A minibinder against a bacterial acyl-CoA thioesterase

The starting design, a 64-residue minibinder, sat on a bacterial acyl-CoA thioesterase with its first helix against a target helix and its second strand paired along a target strand. All structures and binding outcomes described here were computed, and none was measured in an experiment.

Target sequence: MEAKAVSASRAEFTHLVLPPDTNALGTIFGGRIMEWVDIAAAIVSQRHCRTTAVTASIDELHFIHPVRLGDIVILKVSVNYVHKSSMEIGVSVEAEDPRSGLRRQTSSAFLTFVALDEAGKPTPVPPLILETQEDQKRFEAGRIRMERRKQQRLKRQKKG

Starting binder: GKVSLEMTLIRKGGSNLEVYQEAFRRFFEEYGDELEEDTEIYMHVEVNPDDLREFTITMTAEVD

In silico complex, binder last:
Amino acid sequence: MEAKAVSASRAEFTHLVLPPDTNALGTIFGGRIMEWVDIAAAIVSQRHCRTTAVTASIDELHFIHPVRLGDIVILKVSVNYVHKSSMEIGVSVEAEDPRSGLRRQTSSAFLTFVALDEAGKPTPVPPLILETQEDQKRFEAGRIRMERRKQQRLKRQKKG
Amino acid sequence: GKVSLEMTLIRKGGSNLEVYQEAFRRFFEEYGDELEEDTEIYMHVEVNPDDLREFTITMTAEVD
Repeated sequence: MEAKAVSASRAEFTHLVLPPDTNALGTIFGGRIMEWVDIAAAIVSQRHCRTTAVTASIDELHFIHPVRLGDIVILKVSVNYVHKSSMEIGVSVEAEDPRSGLRRQTSSAFLTFVALDEAGKPTPVPPLILETQEDQKRFEAGRIRMERRKQQRLKRQKKG
Repeated sequence: GKVSLEMTLIRKGGSNLEVYQEAFRRFFEEYGDELEEDTEIYMHVEVNPDDLREFTITMTAEVD
């Protein structure tokens, strides 16, 4: 299976916050941002594996700063780490003020996707080619988070 | 202090969006009066590997 560069699947998505996206106070619904994040991560994961990919977990999603009507929301998405059939996708969410052009990071997430074959069984994904020091840094951090998730699952099994 | 809600939700349609939206709806129904507009909300989602429609979602926030 031929390895693929992180940059080969990396993507940026841009959304304008519109009235249906917001509550009566003009603040975006958290569920809407979550939808955008999940879809963006699904797209990037499928570009890497070229199979169906399903969400297995989302570790954390931070709503650090409110996003309001008329803001421009930018999602920066890349594959951090791969192992067997699993891909960790990193998503950075920024809000841009449309008048000033100033950007601020408002949330981030790590999602785990599992690649599936046509029978719905987990299937191996291509290895990553780490082209930059930032790719290497994200890969090592993703490896550590995956080990942490594995340890957390083992603790739940011992309690059960 | 910290408010937290753990939920088990079943996806009935074809999109995970309905599950995420229901999680936010329940969290705000329970704790909405304690949340400010700049409150950080953390969400952890775990999908049951034996039933991909079953989600365990934990939402937490720090409140004054």

On the binder's helix, Leu17, Tyr20 and Phe24 faced the target's stretch from Gly30 to Asp38. On its strand, Met43, Val45 and Val47 made backbone hydrogen bonds to target Leu61, Ile58 and Ala56. Each round applied swaps to the incumbent, the best binder up to that point.

Round 1 combined N16P and Y42T. The binder's helical Asn16 had grazed target Asp38 and Thr55, while its strand residue Tyr42 lay against target His62. In this binder, the pair sharply reduced predicted binding. Thr42 touched target Glu60 and hydrogen-bonded to His62, but Pro16 made no lasting contact. Either swap could have been responsible.

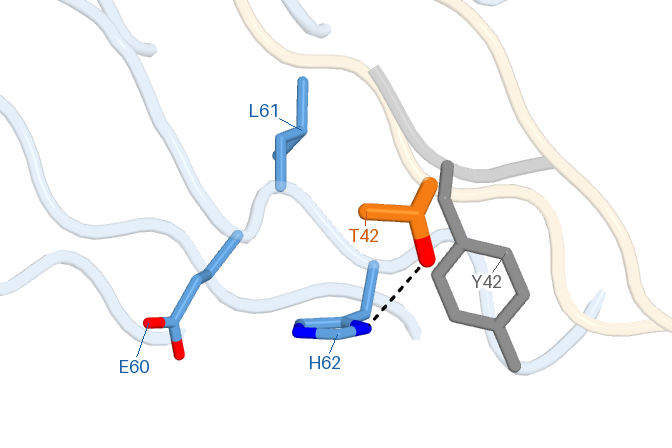
Y42T beside target Glu60, Leu61 and His62, with the old side chain gray, the new one orange and target residues blue, as in all close-ups. Only one of the repeated predictions is pictured each time, with dashes for its possible hydrogen bonds; the text goes by what most predictions agree on, which may be fewer bonds.

Round 2 brought V45Y and E46P to the binder's strand, where Val45 rested on target Ile58 and Glu46 formed a salt bridge with target Arg156. The swaps were expected to weaken binding greatly, and the binder could no longer be placed reliably. Proline, lacking a backbone NH, may have distorted the strand, or tyrosine may have been too bulky.

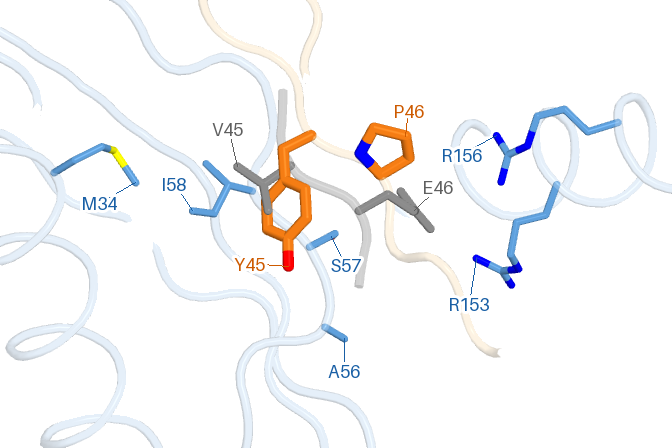
V45Y and E46P with target Met34, Ala56, Ser57, Ile58, Arg153 and Arg156.

Round 3 tried F24E, replacing a helix ring that covered target Gly30, Gly31 and Phe63. According to the prediction, this made the binder worse at holding the target. Glu24 hydrogen-bonded to the backbone of both glycines but lost Phe63. In this setting, the polar bonds apparently did not repay the lost packing.

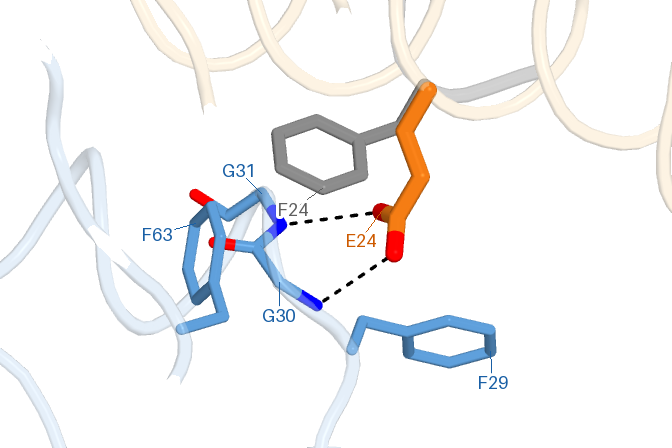
F24E with target Phe29, Gly30, Gly31 and Phe63.

Round 4 replaced the same ring through F24H. With this swap applied, the modelled hold on the target weakened. His24 touched only target Gly30, and so seemed to offer neither broad packing nor backbone hydrogen bonds.

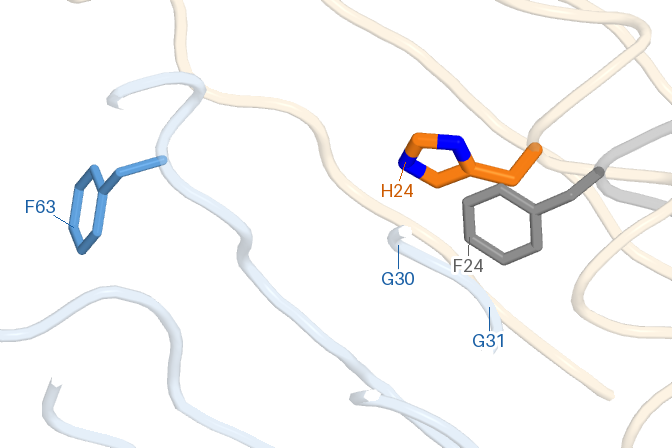
F24H with target Gly30, Gly31 and Phe63.

Round 5 paired Y20H with E37S. Binder Tyr20 had nestled against target Met34, Asp38 and Ile58, hydrogen-bonding to Asp38, and the loop residue Glu37 had met target Pro66 and Arg68. Modelled in complex, the variant was seemingly a weaker binder. His20 kept only Met34, and Ser37 merely brushed target Ile64 and His65. Lost packing and the lost Arg68 salt bridge could both have mattered.

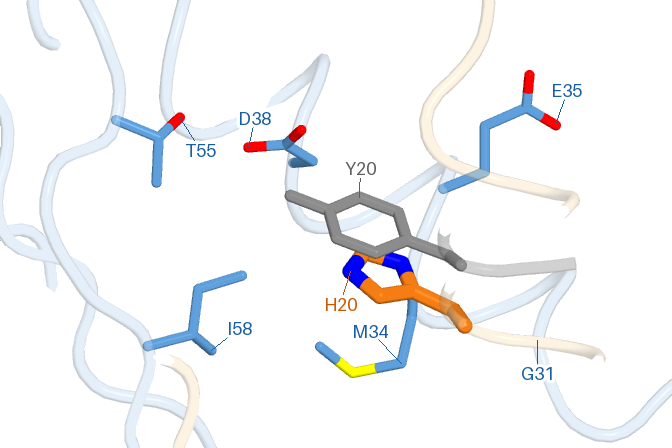
Y20H with target Gly31, Met34, Glu35, Asp38, Thr55 and Ile58.

Round 6 tested Y20F, removing the hydroxyl that bonded to target Asp38. Once it was introduced, the design became a tighter binder in the prediction, and the new incumbent. Phe20 kept the earlier packing and added target Gly31 and Glu35. Elsewhere, binder Ser15 gained a hydrogen bond to target Glu35, Leu17 reached target Gly31, and Phe24 reached target His62. Without its hydroxyl, the ring probably let the helix settle more snugly.

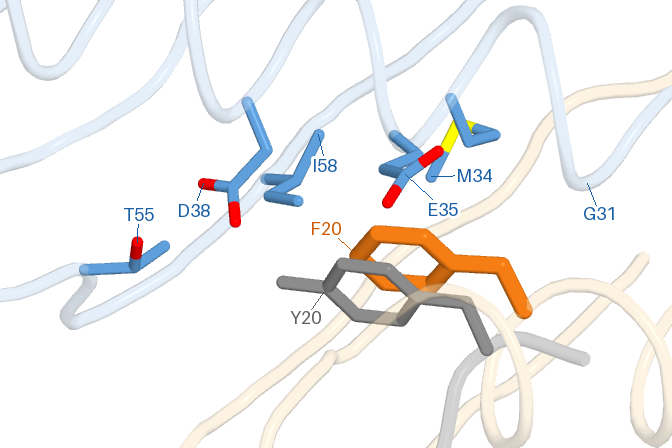
Y20F with target Gly31, Met34, Glu35, Asp38, Thr55 and Ile58.

Round 7 made the swap E40A, at a binder strand residue lying on target Leu61 and Phe63. In this binder, it did not appreciably alter predicted binding, and the incumbent stayed. Ala40 touched the same residues, suggesting that the acidic tip was dispensable, although binder Ile41 lost its packing on target His62.

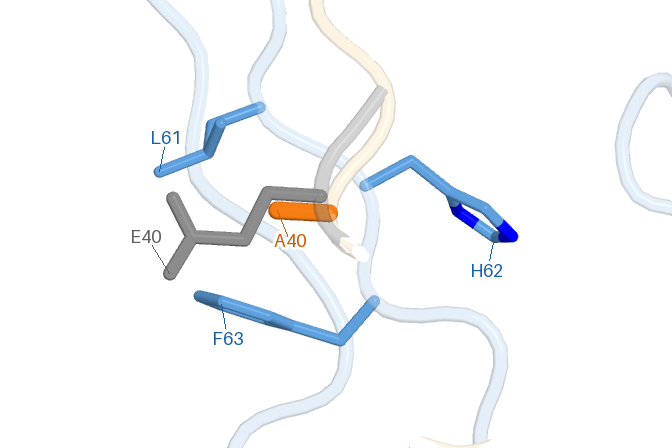
E40A with target Leu61, His62 and Phe63.

Round 8 introduced M43W. In the incumbent, Met43 leaned on target Met34, and its backbone bond now went to target Glu60. The swap was expected to weaken binding. Trp43 kept both contacts and added packing on Glu60, but binder Leu17 and Gln21 left target Gly31, and Phe24 left target His62. With Phe24 present, the large indole may have crowded the helix.

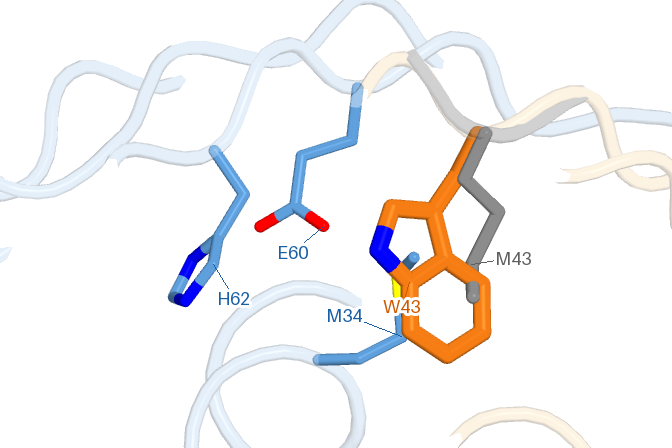
M43W with target Met34, Glu60 and His62.

Round 9 joined N16R to M43W, changing both the binder's contact with target Met34 and Asn16, which now hydrogen-bonded to target Asp38. According to the prediction, the pair made the binder much worse at holding the target. Arg16 formed a salt bridge with Asp38 and a hydrogen bond with target Thr55, and Trp43 retained Met34. However, binder Phe20, Gln21 and Phe24 each shed packing, suggesting a displaced helix.

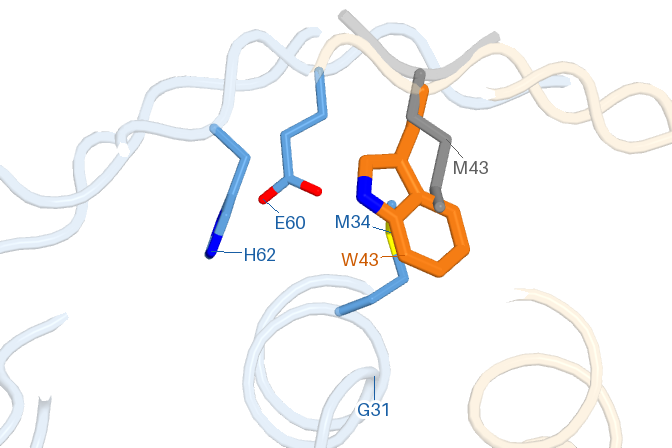
M43W in the N16R double variant, with target Gly31, Met34, Glu60 and His62.

Round 10 took N16R alone, again replacing the asparagine bonded to target Asp38. When it was applied, the computed grip on the target weakened. Arg16 again engaged target Asp38 and Thr55, while binder Ile41 lost its packing on target His62. These contacts did not readily explain the decline.

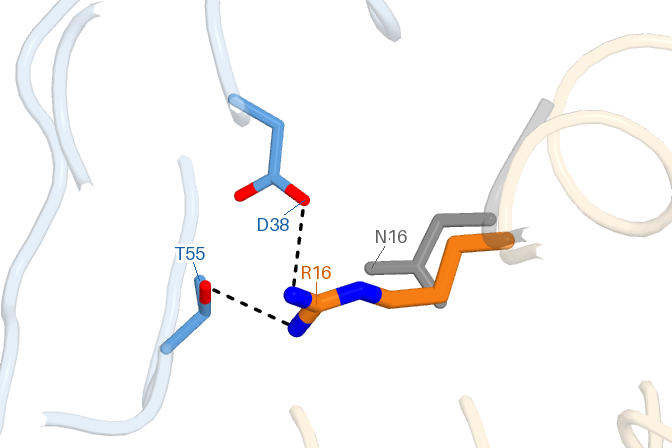
N16R with target Asp38 and Thr55.

Round 11 combined F28L and E46Y. The binder's helical Phe28 had no persistent contact, whereas Glu46 formed salt bridges with target Arg153 and Arg156. The modelled variant appeared to bind more weakly. Leu28 stayed clear of the target, and Tyr46 only skimmed target Ala56, Ser57 and Arg153. Binder Glu37 regained target Arg68, but its loop lost packing on target Ile64 and His65. Removing the acid was a plausible cause, though F28L could not be excluded.

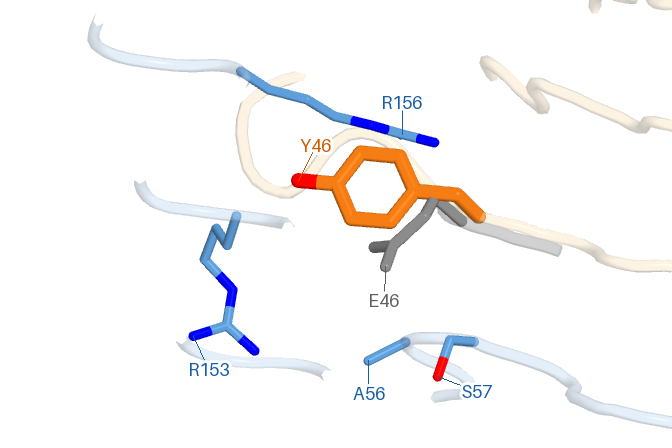
E46Y with target Ala56, Ser57, Arg153 and Arg156.

Round 12 applied S15A to the binder loop serine that hydrogen-bonded to target Glu35. Once alanine was introduced, the design became a weaker binder in the model. Ala15 made no regular contact, and binder Leu17 slipped off target Gly31. The hydroxyl may have helped seat the start of the helix.

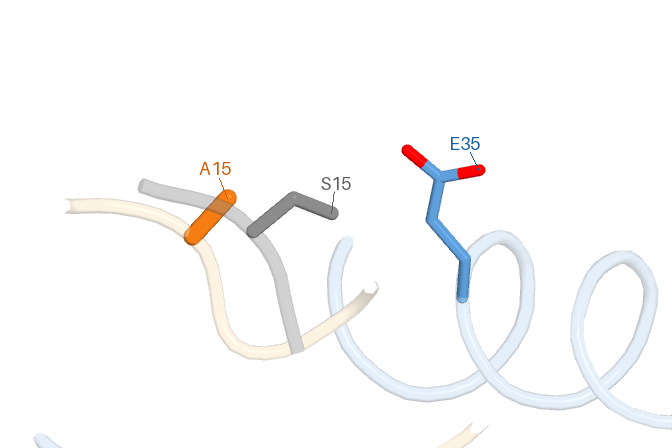
S15A with target Glu35.

Round 13 combined F24E and M43W. Binder Phe24 had covered target Gly30, Gly31, Met34 and His62, and Met43 had also touched Met34. In this binder, the pair boosted predicted binding, and both swaps passed into the new incumbent. Glu24 lay against target Phe29 and Gly30 and hydrogen-bonded to the Gly30 and Gly31 backbone, while Trp43 rested on target Met34 and Glu60. The gain came despite binder Leu17 and Gln21 leaving target Gly31.

Each swap had fared worse alone, although F24E was tested singly only before Y20F. One reading is that removing the Phe24 ring made room for tryptophan, which replaced the lost nonpolar bulk and let glutamate's backbone bonds pay off.

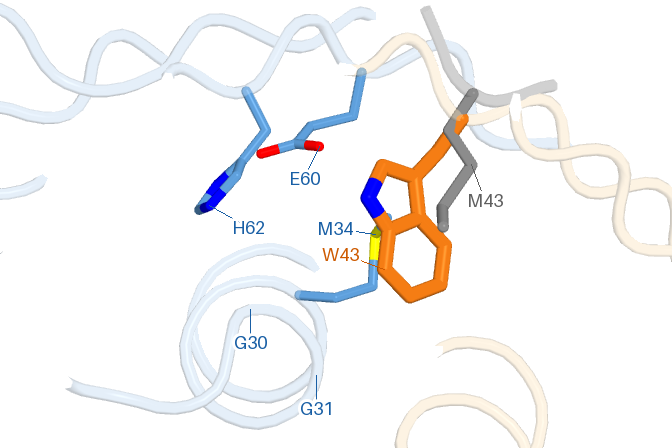
M43W in the F24E double variant, with target Gly30, Gly31, Met34, Glu60 and His62.

Round 14 tried F20Y with E24K. Binder Phe20 sat among target Gly31, Met34, Glu35 and Ile58, and Glu24 held the glycine backbone. The swaps were expected to weaken binding severely. Tyr20 kept the packing and bonded to target Asp38, but Lys24 only touched target Gly30. Lysine cannot accept hydrogen bonds from backbone NH groups, which probably compounded a return to the less favored tyrosine.

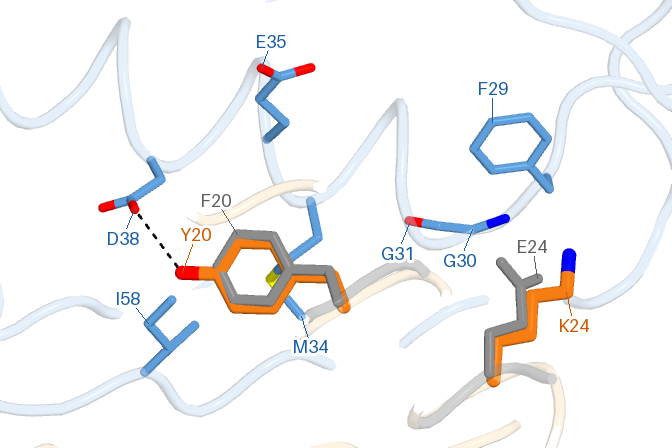
F20Y and E24K with target Phe29, Gly30, Gly31, Met34, Glu35, Asp38 and Ile58.

Round 15 changed the same well-surrounded Phe20 through F20L. According to the prediction, this left the binder far worse at holding the target. Leu20, like histidine earlier, reached only target Met34. Hydrophobicity alone seemed insufficient without the breadth of a phenyl ring.

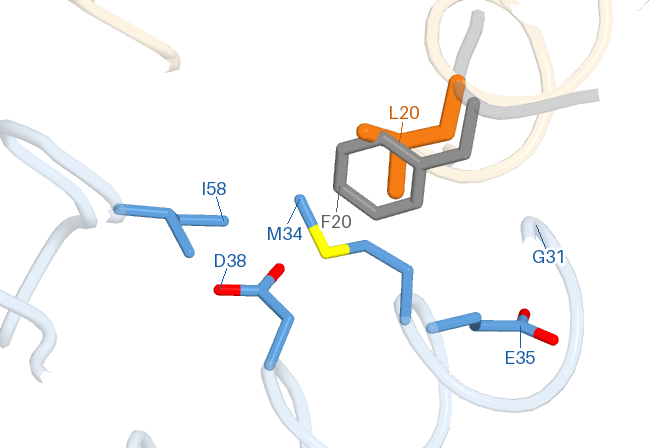
F20L with target Gly31, Met34, Glu35, Asp38 and Ile58.

Round 16 tested Y42N, at a binder tyrosine that now lay on target Asp59 and hydrogen-bonded to it. With the swap applied, predicted binding persisted essentially unchanged, and the incumbent was kept. Asn42 only grazed target Glu60, Leu61 and His62, so the ring probably contributed little. Binder Ser15 also lost its bond to target Glu35.

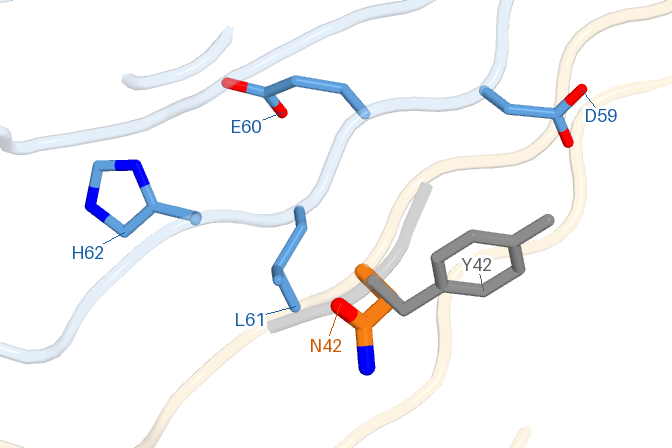
Y42N with target Asp59, Glu60, Leu61 and His62.

Round 17 made the swap F28Y, at a binder residue only just reaching target Ile64. Modelled in complex, the variant seemed no different as a binder and was not adopted. Tyr28 had no stable contact, consistent with a peripheral position. The bond from binder Ser15 to target Glu35 again lapsed, so that bond alone may not explain round 12.

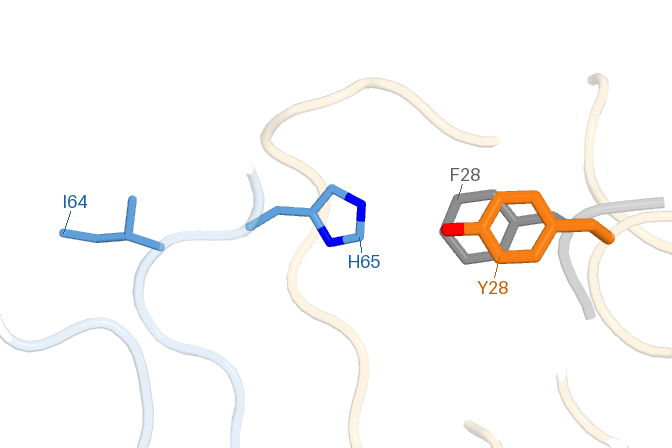
F28Y with target Ile64 and His65.

The best design overall was that of round 13, carrying Y20F, F24E and M43W. It was predicted to bind far better than the start, with a confidently modelled interface.

Final binder: GKVSLEMTLIRKGGSNLEVFQEAERRFFEEYGDELEEDTEIYWHVEVNPDDLREFTITMTAEVD

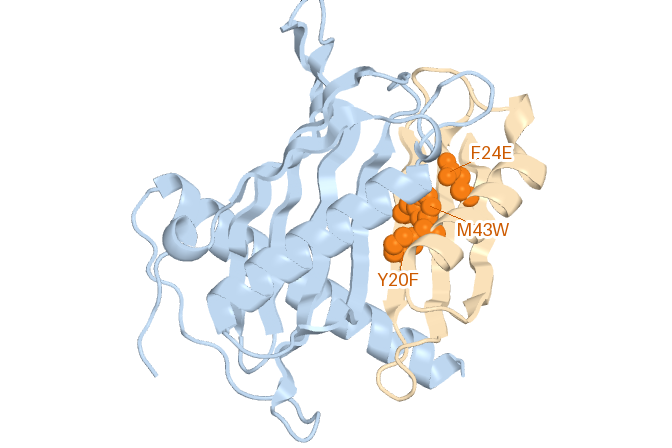
The whole final complex, with the target pale blue, the binder pale orange and the side chains that differ from the start as orange spheres.

For this target, the predictions favored a binder strand paired with the backbone from target Ala56 to Ile64, alongside a closely seated helix. Binder position 20 did best as phenylalanine, spanning target Gly31, Met34, Glu35 and Ile58. Glutamate at 24, bonding to the target's glycine backbone, and tryptophan at 43, against target Met34, were favored as a pair. The best design also kept small polar residues at 15 and 16, facing target Glu35 and Asp38, valine at 45 on target Ile58, and an acid at 46 facing target Arg153. Positions 28, 40 and 42 appeared more tolerant.

The predictions argued against leucine or tyrosine at binder position 20, histidine at 24, alanine at 15, arginine at 16, and tryptophan at 43 while Phe24 remained. Proline at 16 or 46, histidine at 20, lysine at 24, serine at 37 and tyrosine at 45 or 46 were also suspect, though each was tried only alongside another swap.